# Nanobody substitutions against an Up-regulated during septation protein 1 domain-containing protein

The target is an Up-regulated during septation protein 1 domain-containing protein from the fungal family Mortierellaceae. The sequence used may be just one domain of it.

Target sequence: MSLMQHYLMHPDALDAETDVTMQVMISQAAVDSKGFEVQVPQTVERIKRHHATLNSRIDALTARLSIETKIRDAAQSLLKLHANNKKLARQSSDHLEAANQKVDQVATELWKLSQLAADFQRTLLQHTSGVLALGVVRLEEQGRRERETHAIQLQKARVGRDVEEQL

The site is mostly helical and joins two stretches that lie far apart in sequence. One includes R46, I47, R49 and H50, and the other D119, F120, R122 and T123.

The binder is a 119-residue nanobody, starting from this sequence: EVQLLESGGGLVQPGGSLRLSCAASGRNISDFALAWFRQAPGKERELVSEISPSGSAYYADSVKGRFTISRDNSKNTLYLQMNSLKPEDTAVYYCNAMRVPGYSLLNYWGQGTLVTVSS

Folding the sequences together gives this model.
Amino acid sequence: MSLMQHYLMHPDALDAETDVTMQVMISQAAVDSKGFEVQVPQTVERIKRHHATLNSRIDALTARLSIETKIRDAAQSLLKLHANNKKLARQSSDHLEAANQKVDQVATELWKLSQLAADFQRTLLQHTSGVLALGVVRLEEQGRRERETHAIQLQKARVGRDVEEQL
Amino acid sequence: EVQLLESGGGLVQPGGSLRLSCAASGRNISDFALAWFRQAPGKERELVSEISPSGSAYYADSVKGRFTISRDNSKNTLYLQMNSLKPEDTAVYYCNAMRVPGYSLLNYWGQGTLVTVSS
């Protein structure tokens, strides 16, 4: 069972060592995420849509690269088969060079799109991490204020009781 | 730095047509996602249409079939053809250009052009 699953299923049953470890991990993640650029929801939806479209194009190019690579391998096999015939070897060599150029073109485009997809993914992860870090800070501050308010109320009750006893 | 300038807004009767333009300057925007947003009085800004660098278009359901987004990279310009206009299309229309480079998002806005659809 993962540490996350154990904590989520039985938070009140965690031993002290596991709870301290989780608190350290949360604090480290919050510090590491502080300063990440957070986006408004409409921008996040646009980034996700473009990322999904880009991944579909990457999938299509990956499939095409597989096909062009098989064509190139077949052309190389034909060159070897025709090695002892100068005319056929020249024709096979020209076909192999054309096949190599197509593989190179597809591979270059795939590389460019893959780099862009990594940029989209990094932006989305930094956004999500930044939002969660802000959420942690907000929840911790809310808890501190609630404890402070309760302490003030207890202080007022003690003072009121003391005044009544002197009268 | 990218500057965006919208034009083509105006007053039109219901059922009429307008063509909005957004001219970009400062750099080539061919690798940007380009979008039109609109904001009607008392409403939040909403996405109308978007076109990817590869030319894939998205349309909000409220404008699908009536509006056509296009881009001309040689003129560094985005267009929105608006047909069959309705009173509910009345809004300030904003041009947007967005790019995701490495560690930060580039996101640029125009100042808007007013479209009024009224009899």

Numbering is sequential along each chain and follows no antibody scheme. All structures and binding verdicts here come from computation, with no experiment behind them. Each candidate is made from, and compared with, the best design so far, called the template. Substitutions are always in the binder.

## 1. A33N, V100M and Y103T

In the starting design, A33 of CDR1 rests on target H50. In CDR3, V100 lies against target D119, F120 and T123, while Y103 grazes target R122 and Q126.

Predicted affinity falls, and the candidate has no reliable docked structure. Making position 33 polar or lengthening position 100 could disturb the packing, but the three effects cannot be separated.

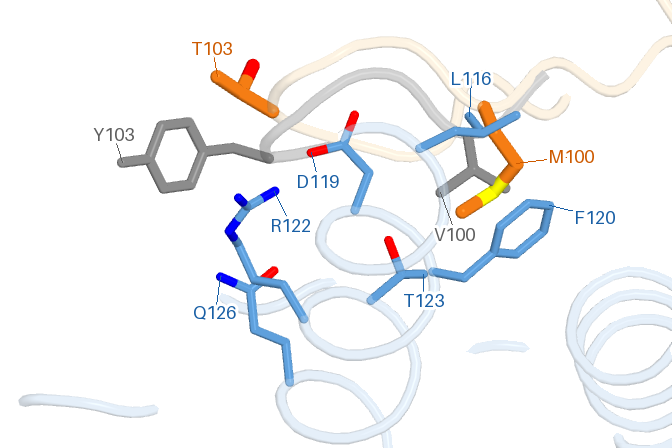
V100M and Y103T near target D119, F120, R122, T123 and Q126, with old side chains gray, new ones orange and target residues blue. Here and below, any dashes link polar atoms that lie close in one sampled model; a bond that most other predictions lack is treated as absent in the text.

## 2. G102A and L105Y

Both positions are in CDR3. The backbone of G102 hydrogen-bonds to target D119 and R122, and L105 leans on target I47.

The pair is predicted to be deleterious, leaving the binding mode uncertain. Tyrosine may be too bulky beside I47, though the alanine could also contribute.

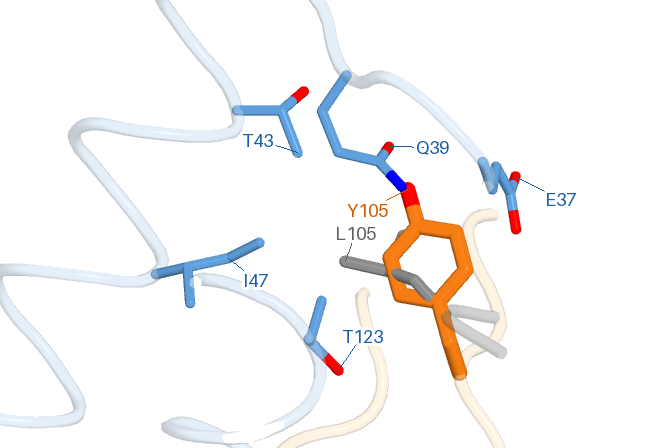
L105Y overlaid on the template's pose, with target Q39, T43 and I47.

## 3. S54R and Y58K

In CDR2, S54 brushes target R57 and the ring of Y58 lies against target R49.

The predicted effect is negative, and the nanobody cannot be placed with confidence. Each substitution brings a positive charge toward a target arginine, so repulsion is a plausible cause.

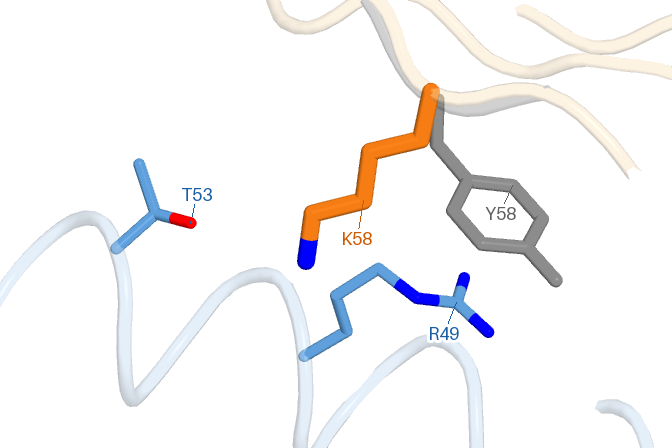
Y58K overlaid on the template's pose, with target R49 and T53.

## 4. Y58D and P101Y

Y58 covers target R49, while P101 in CDR3 only skims target D119.

Predicted affinity drops, with no dependable model of the complex. Aspartate complements arginine in charge but lacks tyrosine's broad face. Losing the ring may matter here and in candidate 3, although both carry a second substitution.

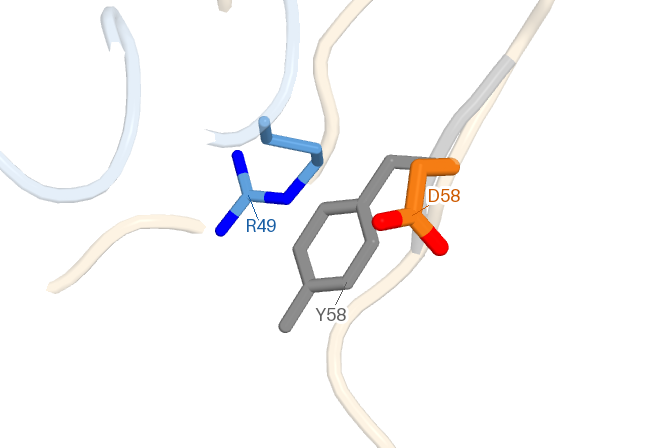
Y58D overlaid on the template's pose, with target R49.

## 5. P101F and G102V

P101 has slight contact with target D119, and its neighbor G102 makes backbone hydrogen bonds to target D119 and R122.

Together these substitutions are predicted to be deleterious, and no convincing pose emerges. An aromatic ring followed by a β-branched residue might reshape this part of CDR3.

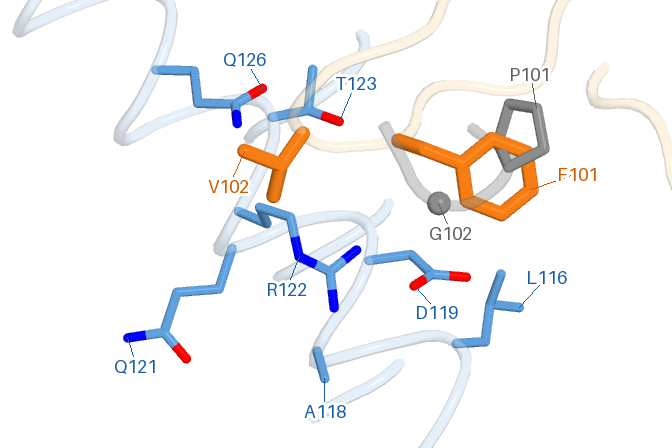
P101F and G102V overlaid on the template's pose, with target D119, R122 and T123.

## 6. E50Y

Binder E50, in CDR2, forms salt bridges with target R46 and R49 and a hydrogen bond with target H50. It also presses against R46 and H50.

Predicted affinity falls, and the docking becomes unreliable. This single substitution points directly to position 50: tyrosine removes the charge that pairs with two arginines and adds bulk, and either could be costly.

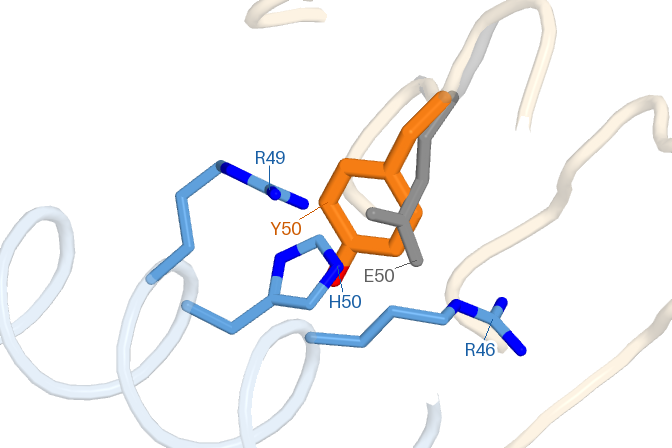
E50Y overlaid on the template's pose, with target R46, R49 and H50.

## 7. A35Y

A35, in CDR1, is just within reach of target R46.

The predicted effect is negative, with no trustworthy pose. Binder F37, E50, N96 and M98 already surround R46, so there is probably little room for a tyrosine.

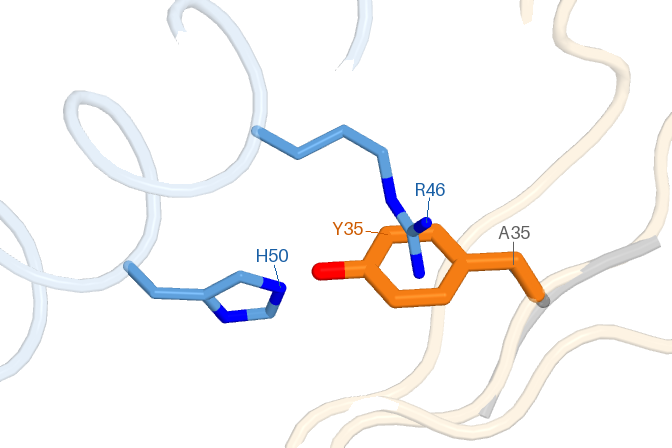
A35Y overlaid on the template's pose, with target R46 and H50.

## 8. E50L, S56L and P101L

E50 holds the salt bridges to target R46 and R49. S56 in CDR2 lightly touches target T53, as P101 does target D119.

The three leucines are predicted to be deleterious, and the complex is poorly defined. In light of candidate 6, losing the glutamate is the leading suspect, which leaves the other two substitutions hard to judge.

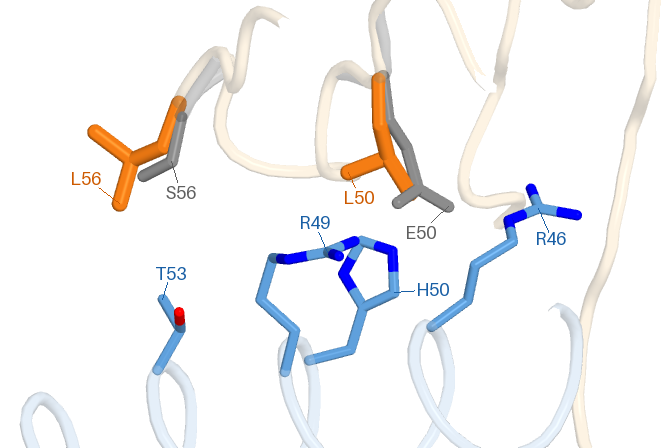
E50L and S56L overlaid on the template's pose, with target R46, R49, H50 and T53.

## 9. A33L and P101T

A33 offers only a methyl group to target H50, and P101 sits at the edge of target D119.

Predicted affinity rises, and this candidate becomes the template. L33 keeps the contact with H50, T101 grazes target D119 and T123, and binder M98 loses its packing on target I47. Leucine may cover the histidine ring more fully, or threonine may relax the loop, but neither is tested alone.

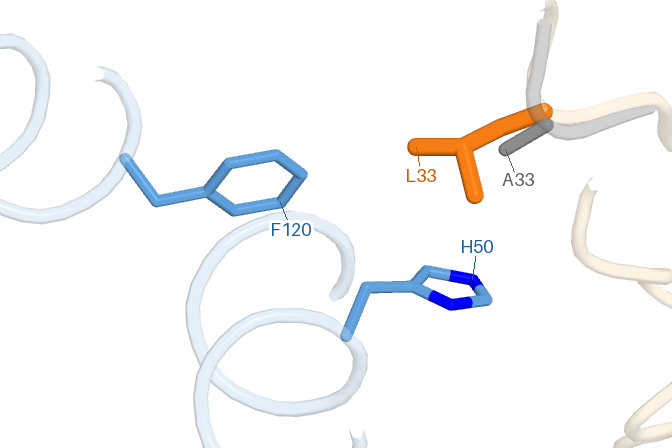
A33L beside target H50 and F120.

## 10. L33T and E50K

L33 sits against target H50. Binder E50 rests on target R46 and pairs with the charges of both R46 and R49.

Predicted affinity falls sharply, and no credible pose remains. Lysine would turn attraction to the two arginines into repulsion, while threonine offers H50 less nonpolar surface.

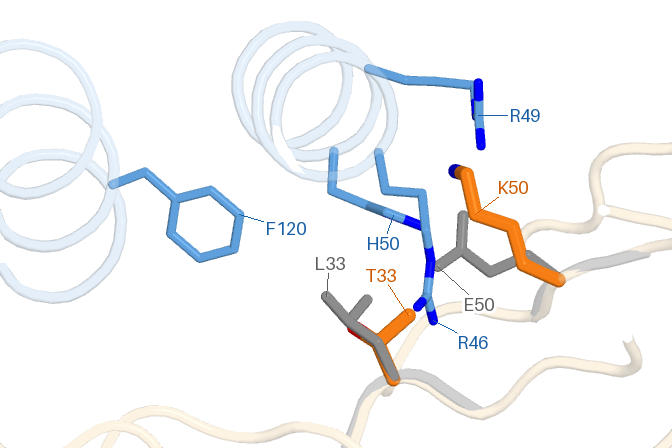
L33T and E50K overlaid on the template's pose, with target R46, R49, H50 and F120.

## 11. L33K and S54P

L33 contacts target H50, and S54 makes a glancing contact with target R57.

The predicted effect is strongly negative, and the nanobody's placement is uncertain. Lysine may be unwelcome so near H50 and R46, and a proline directly after binder P53 could distort CDR2.

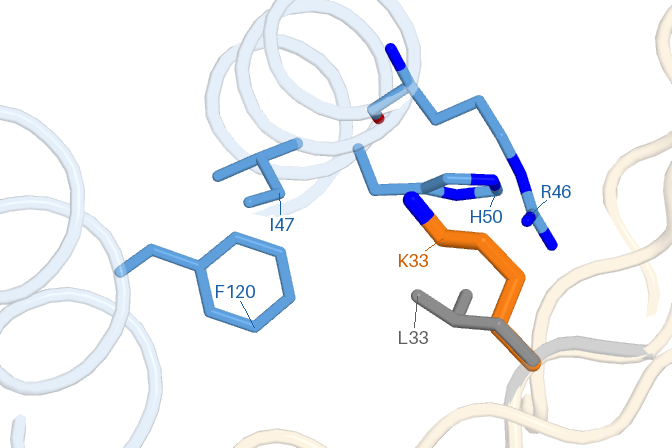
L33K overlaid on the template's pose, with target R46, I47, H50 and F120.

## 12. G102R

In the current template, G102 hydrogen-bonds to target R122 through its backbone.

The substitution is predicted to be beneficial and is carried forward. R102 keeps that bond, and framework residue R45 regains a backbone hydrogen bond to target Q42 that the starting design had. No salt bridge to the nearby target D119 appears, so the arginine's own contacts do not explain the gain. Position 102 evidently need not be glycine.

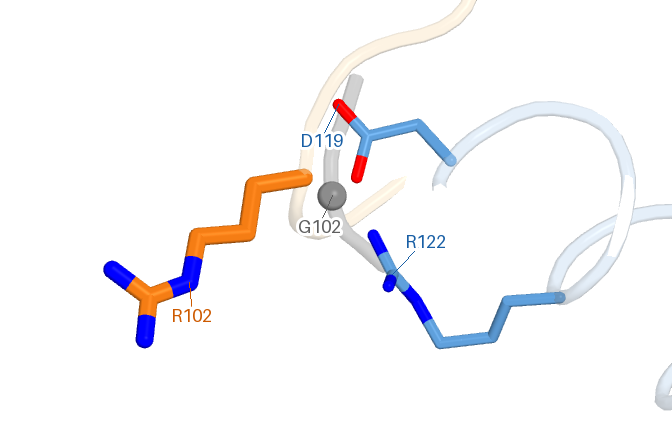
G102R beside target D119 and R122.

## 13. P53V and V100N

P53, in CDR2, has no consistent contact with the target. V100 lies on target D119 and F120.

Predicted affinity falls steeply. Yet N100 keeps both contacts and adds hydrogen bonds to target R122 and T123, while V53 still has no stable partner. Burying a polar amide may cost more than its bonds return, or CDR2 may need the proline's rigidity. Extra hydrogen bonds do not guarantee a better design.

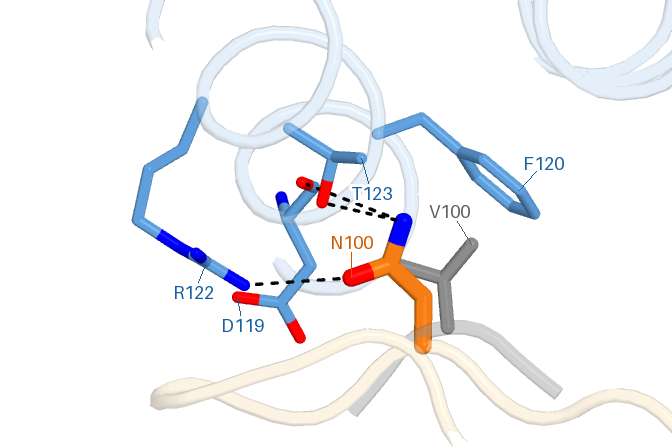
V100N beside target D119, F120, R122 and T123.

## 14. L33I and R102L

L33 rests on target H50, and the backbone of R102 bonds to target R122.

The pair is predicted to be neutral, so the template stands. I33 reaches target F120 as well as H50, and binder F37 gains packing on target Q42. L102 loses the hydrogen bond and only skims D119 and R122. The gains and the loss may offset each other.

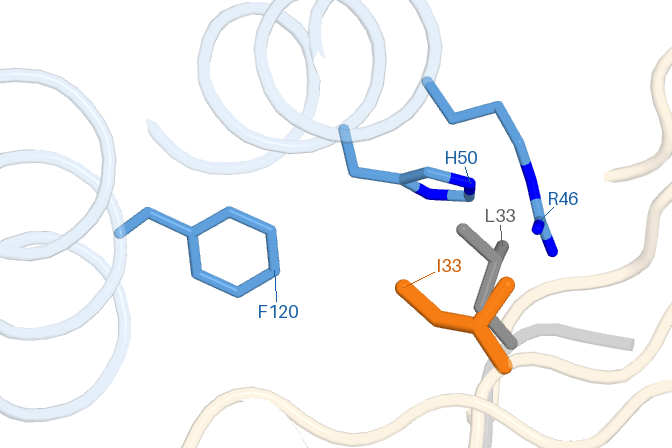
L33I beside target R46, H50 and F120.

## 15. D31N

D31, in CDR1, makes no lasting contact with the target.

Predicted affinity is essentially unchanged, and the substitution is not kept. N31 also stays clear of the target, which probably explains why removing the charge matters so little.

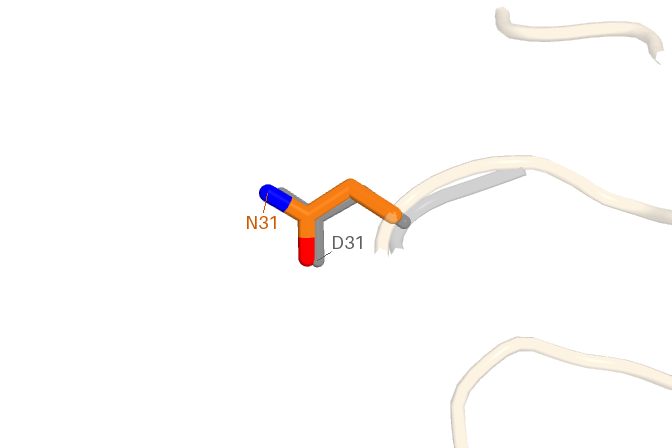
D31N, with no target residue close enough to be drawn.

## 16. S54V, V100S and S104G

S54 brushes target R57, V100 lies against target D119 and F120, and S104 in CDR3 grazes target E37.

The predicted effect is positive, and all three substitutions enter the template. V54 packs against target R57 and L113, and S100 keeps valine's contacts while hydrogen-bonding to target T123. G104 has no regular partner.

Elsewhere, binder F37 gains packing on target Q42, P53 on target H50 and R99 on target L116. The backbone bonds from binder R45 and R102 disappear, as does E50's packing on target R46. These scattered changes suggest that the nanobody reseats slightly, perhaps helped by a nonpolar residue at 54 and a smaller one at 100. No single substitution can be credited.

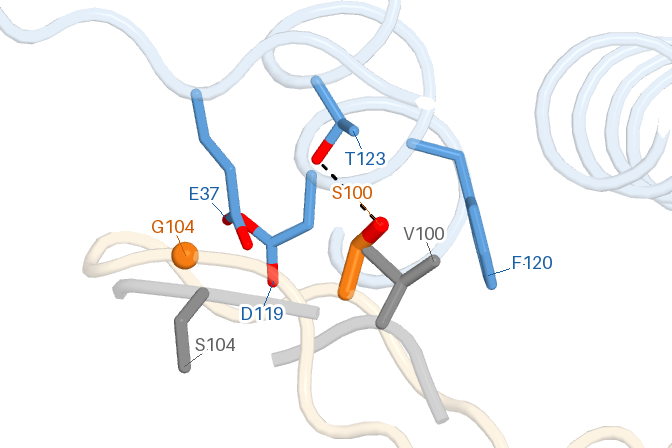
V100S and S104G with target E37, D119, F120 and T123.

## 17. S56V and S100A

S56 has marginal contact with target T53. S100 sits on target D119 and F120 and hydrogen-bonds to target T123.

Predicted affinity rises, and both substitutions are kept. V56 now packs against T53, while A100 retains D119 and F120 without the hydrogen bond. That bond thus appears dispensable, and the gain may come from better nonpolar contact at either position.

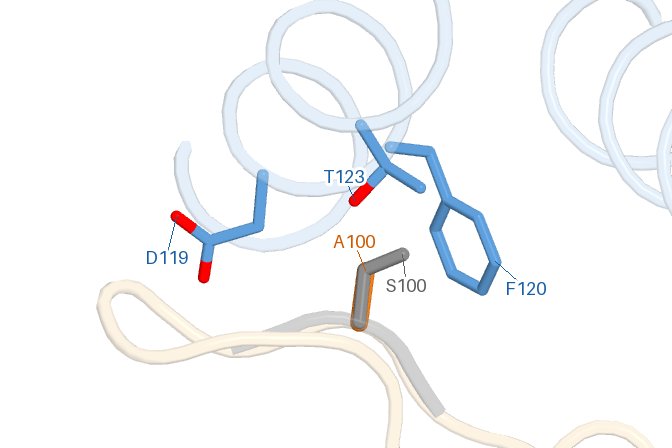
S100A beside target D119, F120 and T123.

## The final design

Candidate 17 is the best overall, with a confidently modelled interface and predicted affinity far above that of the start. It carries A33L, S54V, S56V, V100A, P101T, G102R and S104G.

Final sequence: EVQLLESGGGLVQPGGSLRLSCAASGRNISDFLLAWFRQAPGKERELVSEISPVGVAYYADSVKGRFTISRDNSKNTLYLQMNSLKPEDTAVYYCNAMRATRYGLLNYWGQGTLVTVSS

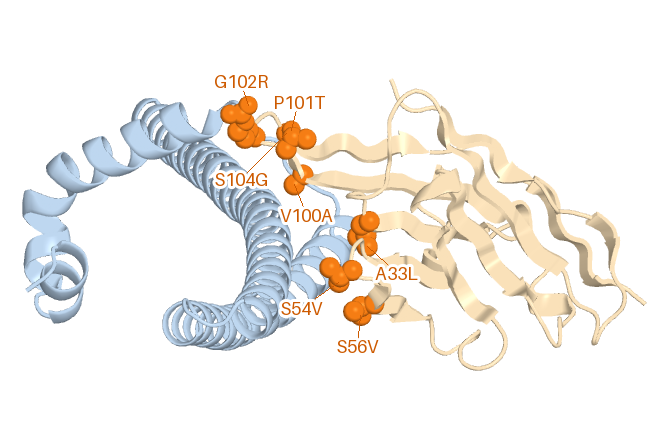
The final complex, with the target pale blue, the binder pale orange and side chains that differ from the start as orange spheres.

## What this target wants from a binder

The predictions favor a glutamate at binder position 50, bridging target R46 and R49. Every candidate that replaces it fares worse, including one with no other substitution. Binder F37, N96 and M98 complete the setting for R46, and Y58 covers R49.

Around this charged center, the models favor modest nonpolar side chains. Leucine at 33, or possibly isoleucine, meets target H50, which binder P53 also contacts. Valines at 54 and 56 meet target R57, L113 and T53, and binder L105 rests on target I47.

In CDR3, a small residue at 100 appears to suit target D119 and F120, while R99 packs on target L116. In the final model, T101 and R102 both make backbone hydrogen bonds to target R122. Arginine is favored over glycine at 102, for reasons that remain unclear.

The predictions argue most directly against tyrosine at 35 or 50. With less certainty, because these changes come only in combinations, they also disfavor positive charge at 50, 54 or 58, polar residues at 33, large hydrophobic residues at 101, and the replacement of P53, Y58 or L105.